# Substitutions in a nanobody against a thioredoxin family protein

The target is a thioredoxin family protein from Pseudomonadota.

Target sequence: MNVRIIATHDCSHYRNLERELKDLAVVYEVLFVEDHPEIVERYSIRHSPSLVVDDEVVFRRQPTEDELRALFKRS

Starting nanobody: QVQLVESGGGVVQPGRSLRLSCAASGFSSRRSSMGWYRQAPGKQRELVASISRSGSDTNYADSVKGRFTISRDNSKNTMYLQMNSLKPEDTAVYYCAKIFDFGDEEFFYYWGQGTQVTVSS

Backbone model:
């Protein structure tokens, strides 16, 4: 499972998303808009942060904690 | 109104140096991150180097590390790219860009018109 946060460097919210993913023990990486214009174009990213899982944009905004738990919950 | 004007491009032999400048002008003094990007014919635009709004954090494409240096002078609203040891594969149109993050999450690239850099024997 490949989890990526797409964010601008100036965004204050992606650090909260990092903390929430760490709390859920999700392995992730951060890709910055400044460094990856090709990714922004490929996924039509207009908002920071956005969350991409396995080549699918699952959130185009800061998700809630409950939304993250539902997405990454083990059953 | 923000305007980005690149300068310093040209035709040079391999191993030579060029210095690109990107002068930003407009009504706002708002700082933002900036970058240099390049596009060769038939290829996607790619990162060359990026720099934070303060100038304290930089990033480089692997292909230019050790040869290119990005810098900015916020008092002059200008970004620079020092390109040393130029190679034919550095031939491209070089664009500067500012990335604006307007409050809650939407961002926008503002691109310059580009300057041609050609490295040939």
């Amino acid at each position: 499972m490949n989890v990526r946060i797409i964010a601008t460097h100036d965004c204050s919210h992606y650090r909260n998303l990092e903390r929430e993913l760490k709390d859920l023990a999700v392995v992730y990486e951060v890709l910055f808009v400044e460094d990856h214009p090709e990714i922004v174009e490929r996924y039509s990213i207009r908002h920071s942060p956005s969350l991409v899982v396995d080549d699918e944009v699952v959130f185009r905004r800061q998700p809630t904690e409950d939304e993250l738990r539902a997405l990454f919950k083990r059953s | 109104q923000v305007q980005l004007v690149e300068s310093g491009g040209g035709v040079v032999q391999p191993g030579r140096s060029l210095r690109l400048s990107c002068a930003a002008s407009g009504f706002s003094s708002r700082r933002s991150s900036m970058g240099w990007y390049r596009q060769a014919p038939g290829k996607q635009r790619e990162l060359v180097a990026s720099i934070s709004r303060s100038g304290s954090d930089t990033n480089y494409a692997d292909s230019v590390k050790g040869r290119f240096t990005i810098s900015r002078d916020n008092s002059k609203n200008t970004m620079y790219l020092q390109m040393n040891s130029l190679k034919p594969e550095d031939t491209a149109v070089y664009y500067c860009a500012k990335i604006f993050d307007f409050g809650d999450e939407e961002f926008f690239y503002y691109w310059g018109q580009g300057t041609q850099v050609t490295v040939s024997s």

All structures and outcomes described here are computational predictions, not measurements.

## Step 1: Asp101→Glu/Glu105→Gly

In the binder's CDR3, Asp101 hydrogen-bonds to target Thr8, and Glu105 pairs backbone to backbone with target Ser48. The two substitutions are predicted to stabilize the complex, and the variant becomes the reference, the best design so far and the basis for the next step.

Both bonds persist. The longer Glu101 also rests against Thr8, and binder Asp104 gains a backbone hydrogen bond to target His47. Added reach or glycine's flexibility could be responsible.

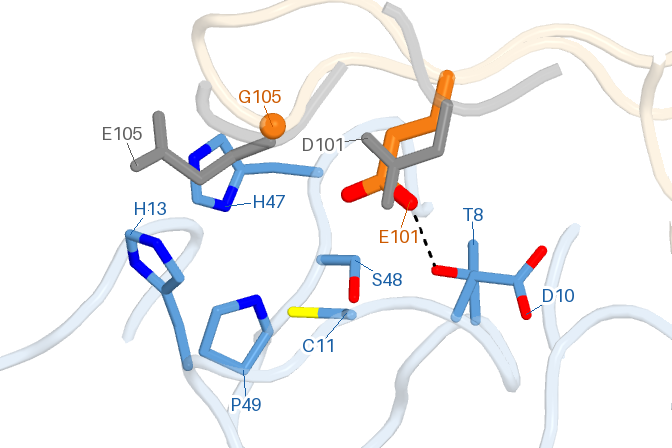
Asp101→Glu/Glu105→Gly, with old side chains in gray, new ones in orange and target residues, including Thr8, His47 and Ser48, in blue. These views use one predicted model apiece and draw its polar contacts as dashes; a bond that most other predictions lack is treated as absent in the text.

## Step 2: Asp57→Tyr/Asn59→Asp/Tyr109→Leu

In CDR2, Asp57 has no steady partner and Asn59 hydrogen-bonds to target Asp35. In CDR3, Tyr109 bonds to the backbone of target Val33 and lies against Val33, Pro37 and Val40. The variant is a better predicted binder and becomes the reference.

Tyr57 reaches target His9, and Leu109 covers target Pro37, Val40 and Glu41. Binder Arg53 and Ser54 gain backbone hydrogen bonds to target Asp10, although Arg53 loses its salt bridge there. Asp59 brings a like charge near Asp35, a cost the other substitutions may mask.

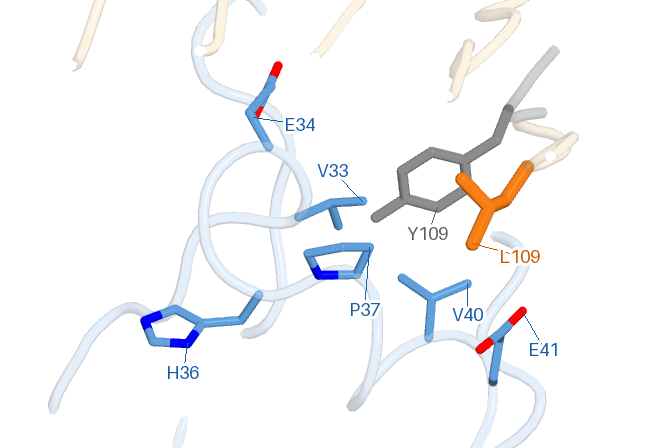
Tyr109→Leu beside target Val33, Pro37, Val40 and Glu41.

## Step 3: Arg53→His/Phe107→Met

Arg53 in CDR2 lies against target Asp10. Phe107 in CDR3 nestles among target Thr8, Val33, Val40 and the Ile45–Ser48 loop, pairing its backbone with that of Arg46. The calculation strongly disfavors replacing them, and the reference stands.

His53 only grazes Asp10, while Met107 keeps the backbone bond but loses Thr8, Ile45 and Ser48. A flexible chain probably fills this pocket less well than a ring, though either substitution could contribute.

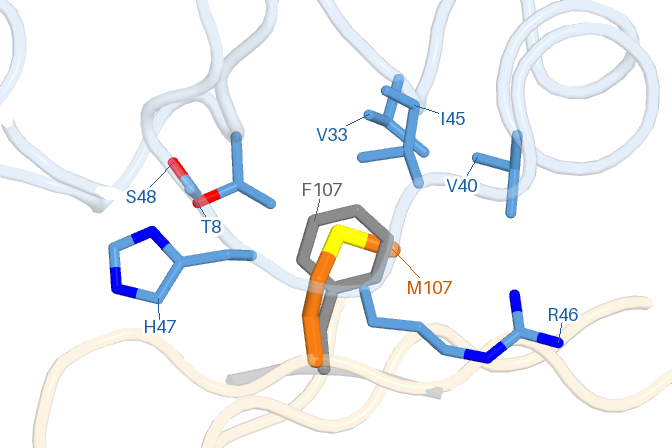
Phe107→Met among target Thr8, Val33, Val40 and Ile45–Ser48.

## Step 4: Arg31→Gly/Phe107→Leu

Arg31 in CDR1 makes no lasting target contact, whereas Phe107 occupies the pocket. This variant is expected to be a much weaker binder and is set aside.

Leu107 no longer reaches target Thr8, Val33 or Ile45, which suggests an underfilled pocket. Gly31 also lacks a partner, so direct contacts do not explain any effect it has.

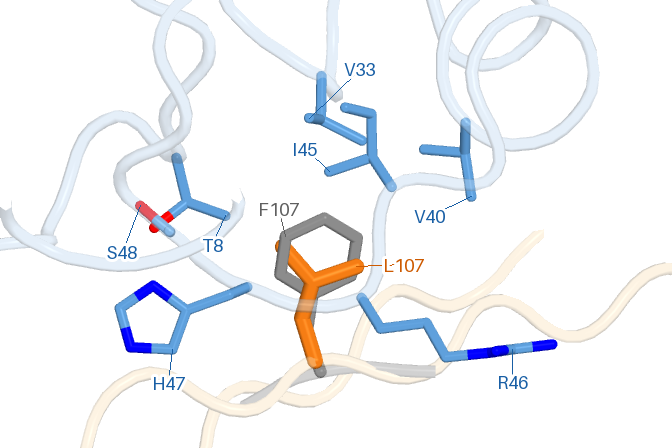
Phe107→Leu among target Thr8, Val33, Val40 and Ile45–Ser48.

## Step 5: Arg53→Asn/Phe107→Asn

Asparagine replaces both the arginine beside target Asp10 and the ring in the pocket. The result is a far poorer predicted binder, leaving the reference unchanged.

The variant cannot be placed reliably on the target, so its contacts are unknown. A small polar amide is plausibly a poor match for the pocket's valines and isoleucine.

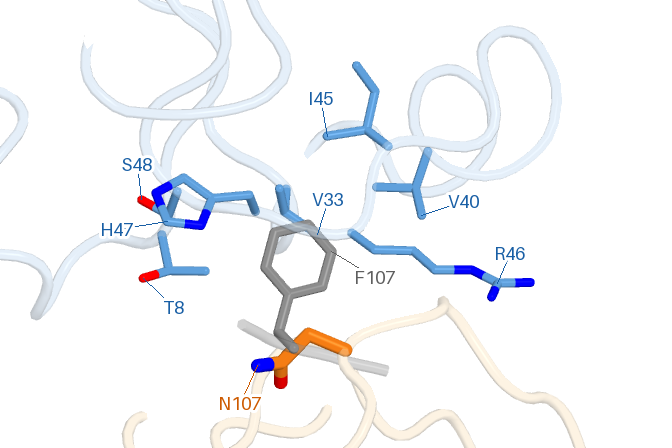
Phe107→Asn laid onto the reference pose, near target Val33, Val40 and Ile45.

## Step 6: Arg53→Lys/Glu106→Tyr/Phe107→Tyr

The same two binder positions change along with Glu106, which only brushes target Arg46 and His47. The combination is predicted to destabilize the complex greatly and is dropped.

Again no dependable binding geometry emerges. The pocket may not accommodate the hydroxyl of Tyr107, but that substitution is not tested alone.

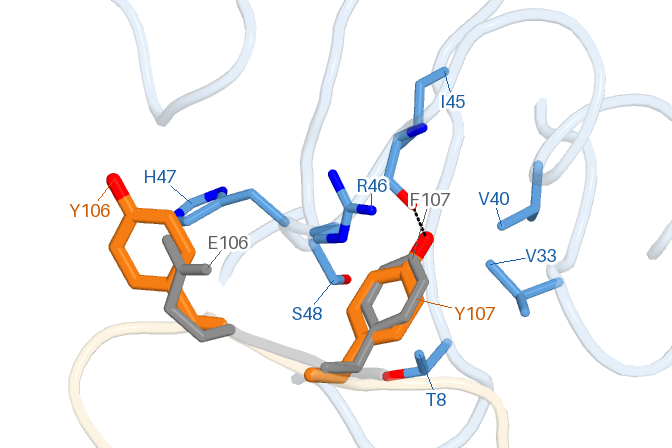
Glu106→Tyr/Phe107→Tyr near target Val33, Val40, Arg46 and His47.

## Step 7: Phe107→Leu

Here only the binder's pocket-filling phenylalanine changes. The calculation disfavors leucine, so Phe107 stays.

Leu107 holds the backbone bond and touches target Arg46, His47 and Ser48, but loses Thr8, Val33, Val40 and Ile45. Hydrophobicity alone seems insufficient without the ring's size and shape.

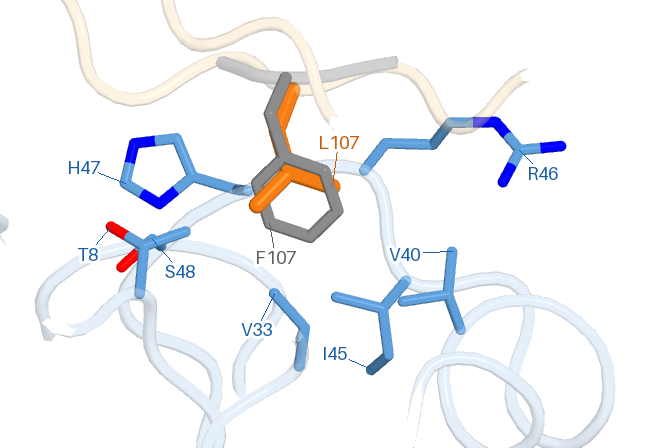
Phe107→Leu with target Thr8, Val33, Val40 and Ile45–Ser48.

## Step 8: Leu109→Tyr

Binder Leu109, resting on target Pro37, Val40 and Glu41, reverts to its starting identity. The revertant is expected to be a weaker binder, and leucine is retained.

Tyr109 regains its bond to the target Val33 backbone, yet binder Ser54 releases target Asp10 and binder Phe108 leaves target Arg46. The smaller leucine may let the rest of the interface seat better.

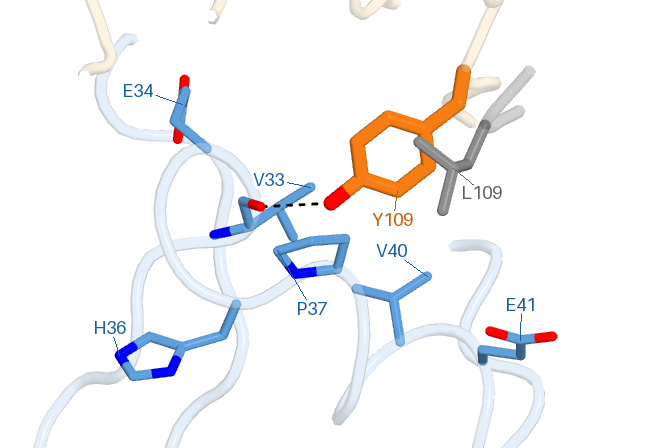
Leu109→Tyr beside target Val33, Pro37, Val40 and Glu41.

## Step 9: Ser33→His

Ser33 in CDR1 touches and hydrogen-bonds to target Glu34. Histidine here gives a poorer predicted binder and is not kept.

His33 still touches Glu34 but loses the bond, and binder Arg53 trades its packing and backbone bond with target Asp10 for a salt bridge. The site probably suits a small hydrogen-bond donor.

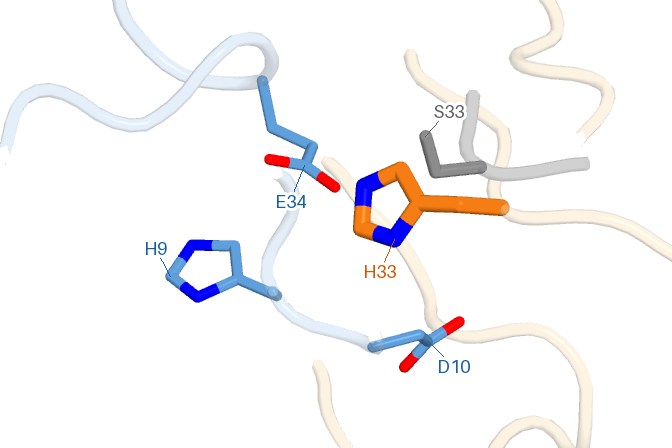
Ser33→His near target His9, Asp10 and Glu34.

## Step 10: Ser54→Asn

Ser54 in CDR2 hydrogen-bonds to target Asp10 through both backbone and side chain. Its replacement is predicted to destabilize the complex, so serine remains.

Asn54 finds no steady partner, and binder Arg53 again exchanges its backbone bond for a salt bridge. The short hydroxyl side chain appears to help the loop fit closely around Asp10.

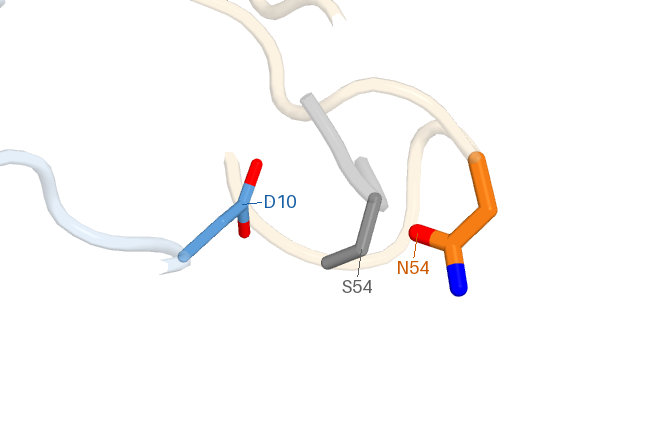
Ser54→Asn beside target Asp10.

## Step 11: Asp59→Asn

Binder Asp59 sits close to the similarly charged target Asp35. Restoring asparagine is favored by the calculation, and this design becomes the reference.

Asn59 and binder Tyr57 now both touch and hydrogen-bond to Asp35. The neutral amide likely replaces repulsion with a donor, implying that step 2 succeeds despite Asp59.

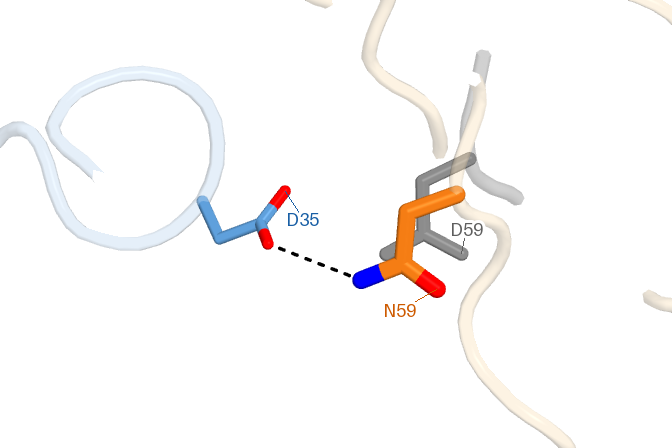
Asp59→Asn beside target Asp35.

## Step 12: Asp104→Ser/Gly105→Phe/Glu106→Tyr

In CDR3, Asp104 and Gly105 make backbone hydrogen bonds with target His47 and Ser48 respectively, while Glu106 skims Arg46 and His47. The variant is expected to be a much weaker binder and is discarded.

Both new rings contact His47, and Phe105 also reaches target His13. However, the bond from position 104 disappears, as do those between binder Ser54 and target Asp10. Added bulk may shift the binder at CDR2's expense.

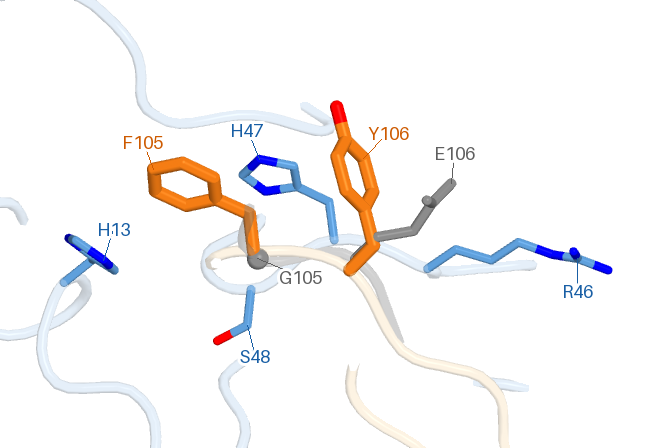
Gly105→Phe/Glu106→Tyr near target His13, Arg46, His47 and Ser48.

## Step 13: Arg53→Ser

Binder Arg53 lies against target Asp10 and makes a backbone hydrogen bond to it. Serine yields a poorer predicted binder, and the reference holds.

Ser53 keeps that bond and adds another, but binder Ser54 loses its bonds to Asp10 and binder Ser52 leaves target His9. The local gain apparently fails to repay the neighbors' losses.

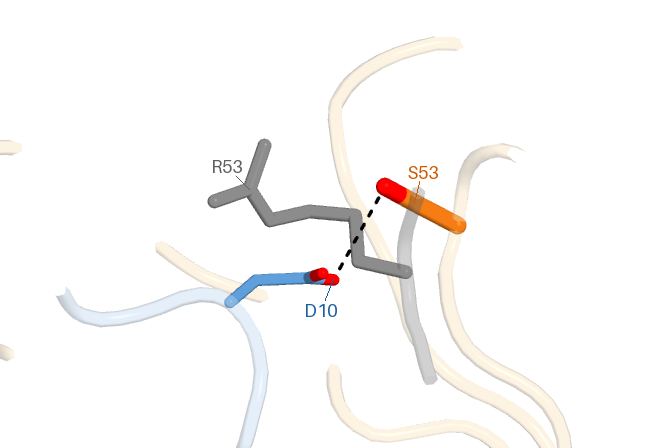
Arg53→Ser beside target Asp10.

## Step 14: Ser52→Arg/Arg53→Ser/Glu106→Trp

Binder Ser52 and Arg53 touch target His9 and Asp10 respectively, and Glu106 lies at the edge of the target's Ile45–Ser48 loop. These substitutions are strongly disfavored by the calculation and are not retained.

Arg52 forms a salt bridge with Asp10, and Trp106 covers target Arg46 and His47. Yet Ser53 scarcely meets Asp10, binder Ser54 loses its backbone bond there, and binder Ser50 releases target Glu34 and Asp35. A disturbed CDR2 is a plausible cause.

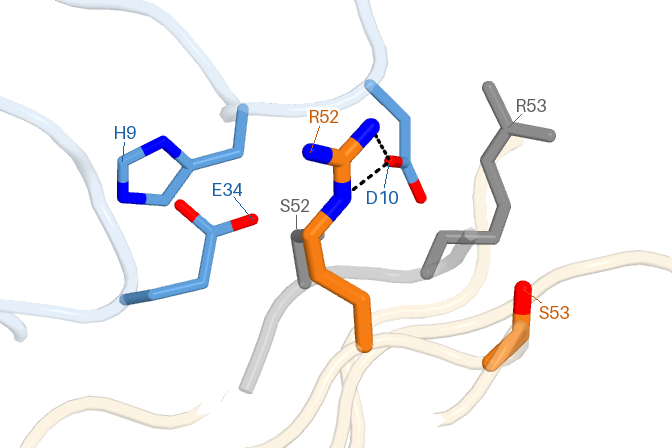
Ser52→Arg/Arg53→Ser near target His9, Asp10 and Glu34.

## Step 15: Phe107→Leu

Leucine again replaces the ring in the target's pocket, now in a binder carrying Asn59. It is predicted to destabilize the complex severely, so phenylalanine stays.

The pocket contacts lost match those in step 7, and binder Phe108 also parts from target Arg46. Whether that explains the larger penalty is uncertain.

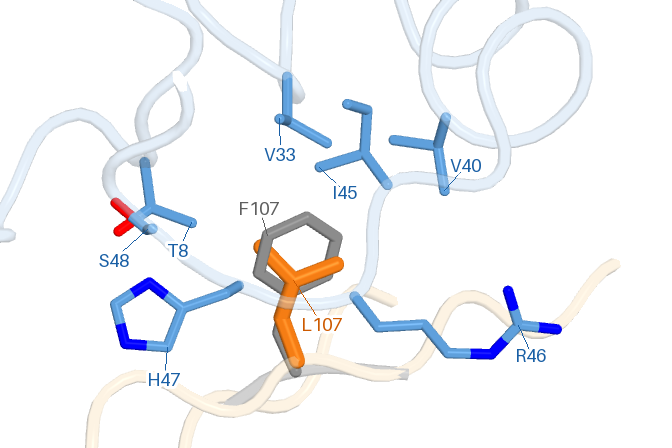
Phe107→Leu amid target Thr8, Val33, Val40 and Ile45–Ser48.

## Step 16: Gly105→Tyr/Phe107→Ile

Binder Gly105 pairs with the backbone of target Ser48, close to Phe107 in its pocket. The double substitution makes a far poorer predicted binder and is rejected.

Tyr105 adds contacts with target His13 and His47, but Ile107 touches only target Ile45 and Arg46, and binder Asp104 loses its bond to His47. Peripheral packing seemingly cannot offset a poorly filled pocket.

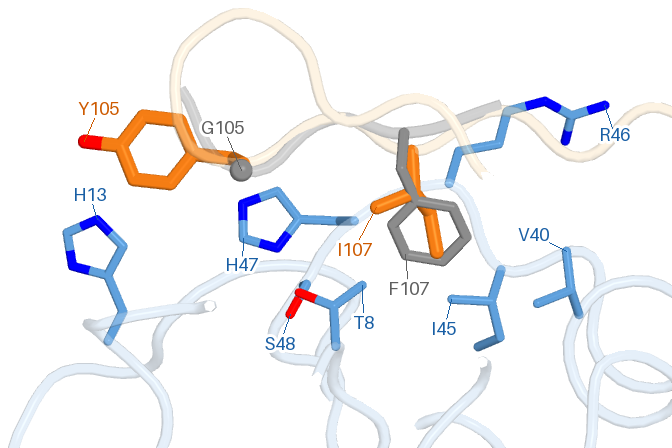
Gly105→Tyr/Phe107→Ile near target His13, Val40 and Ile45–Ser48.

## What the target asks of a binder

The best design is the reference from step 11, carrying Asp57→Tyr/Asp101→Glu/Glu105→Gly/Tyr109→Leu. It is a far better predicted binder than the starting nanobody, although confidence in its modelled interface is moderate.

Final sequence: QVQLVESGGGVVQPGRSLRLSCAASGFSSRRSSMGWYRQAPGKQRELVASISRSGSYTNYADSVKGRFTISRDNSKNTMYLQMNSLKPEDTAVYYCAKIFEFGDGEFFLYWGQGTQVTVSS

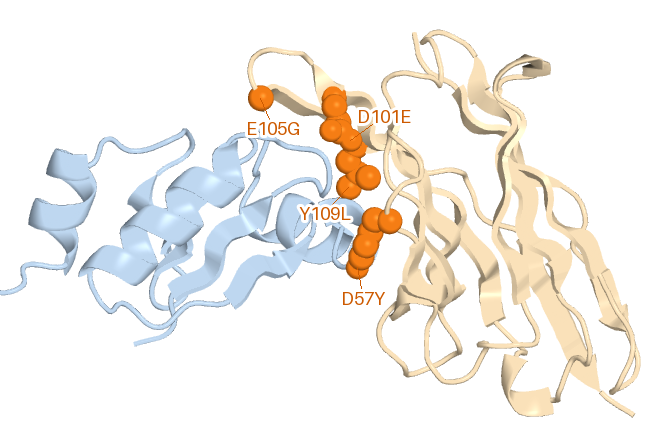
The final complex, with the target in pale blue, the binder in pale orange and side chains that differ from the start as orange spheres.

The predictions most consistently favor phenylalanine at binder position 107, filling the pocket between target Thr8, Val33, Val40 and Ile45–Ser48 while CDR3 bonds to that loop's backbone. Nearby, they prefer leucine to tyrosine at 109, over target Pro37 and Val40. Binder Glu101 and Gly105 are supported only as a pair, and Tyr57 only in combination.

Against the target's acidic residues, the predictions favor compact, neutral hydrogen-bond donors: Ser33 for target Glu34, Ser54 for target Asp10 and Asn59 for target Asp35. Binder position 53 is an exception, where arginine fares better than serine.

They disfavor smaller side chains at 107, a negative charge at 59, and the larger residues tried at 33 and 54. Aromatic residues at 105 and 106 appear only in disfavored combinations, where their new contacts do not make up for what is lost elsewhere.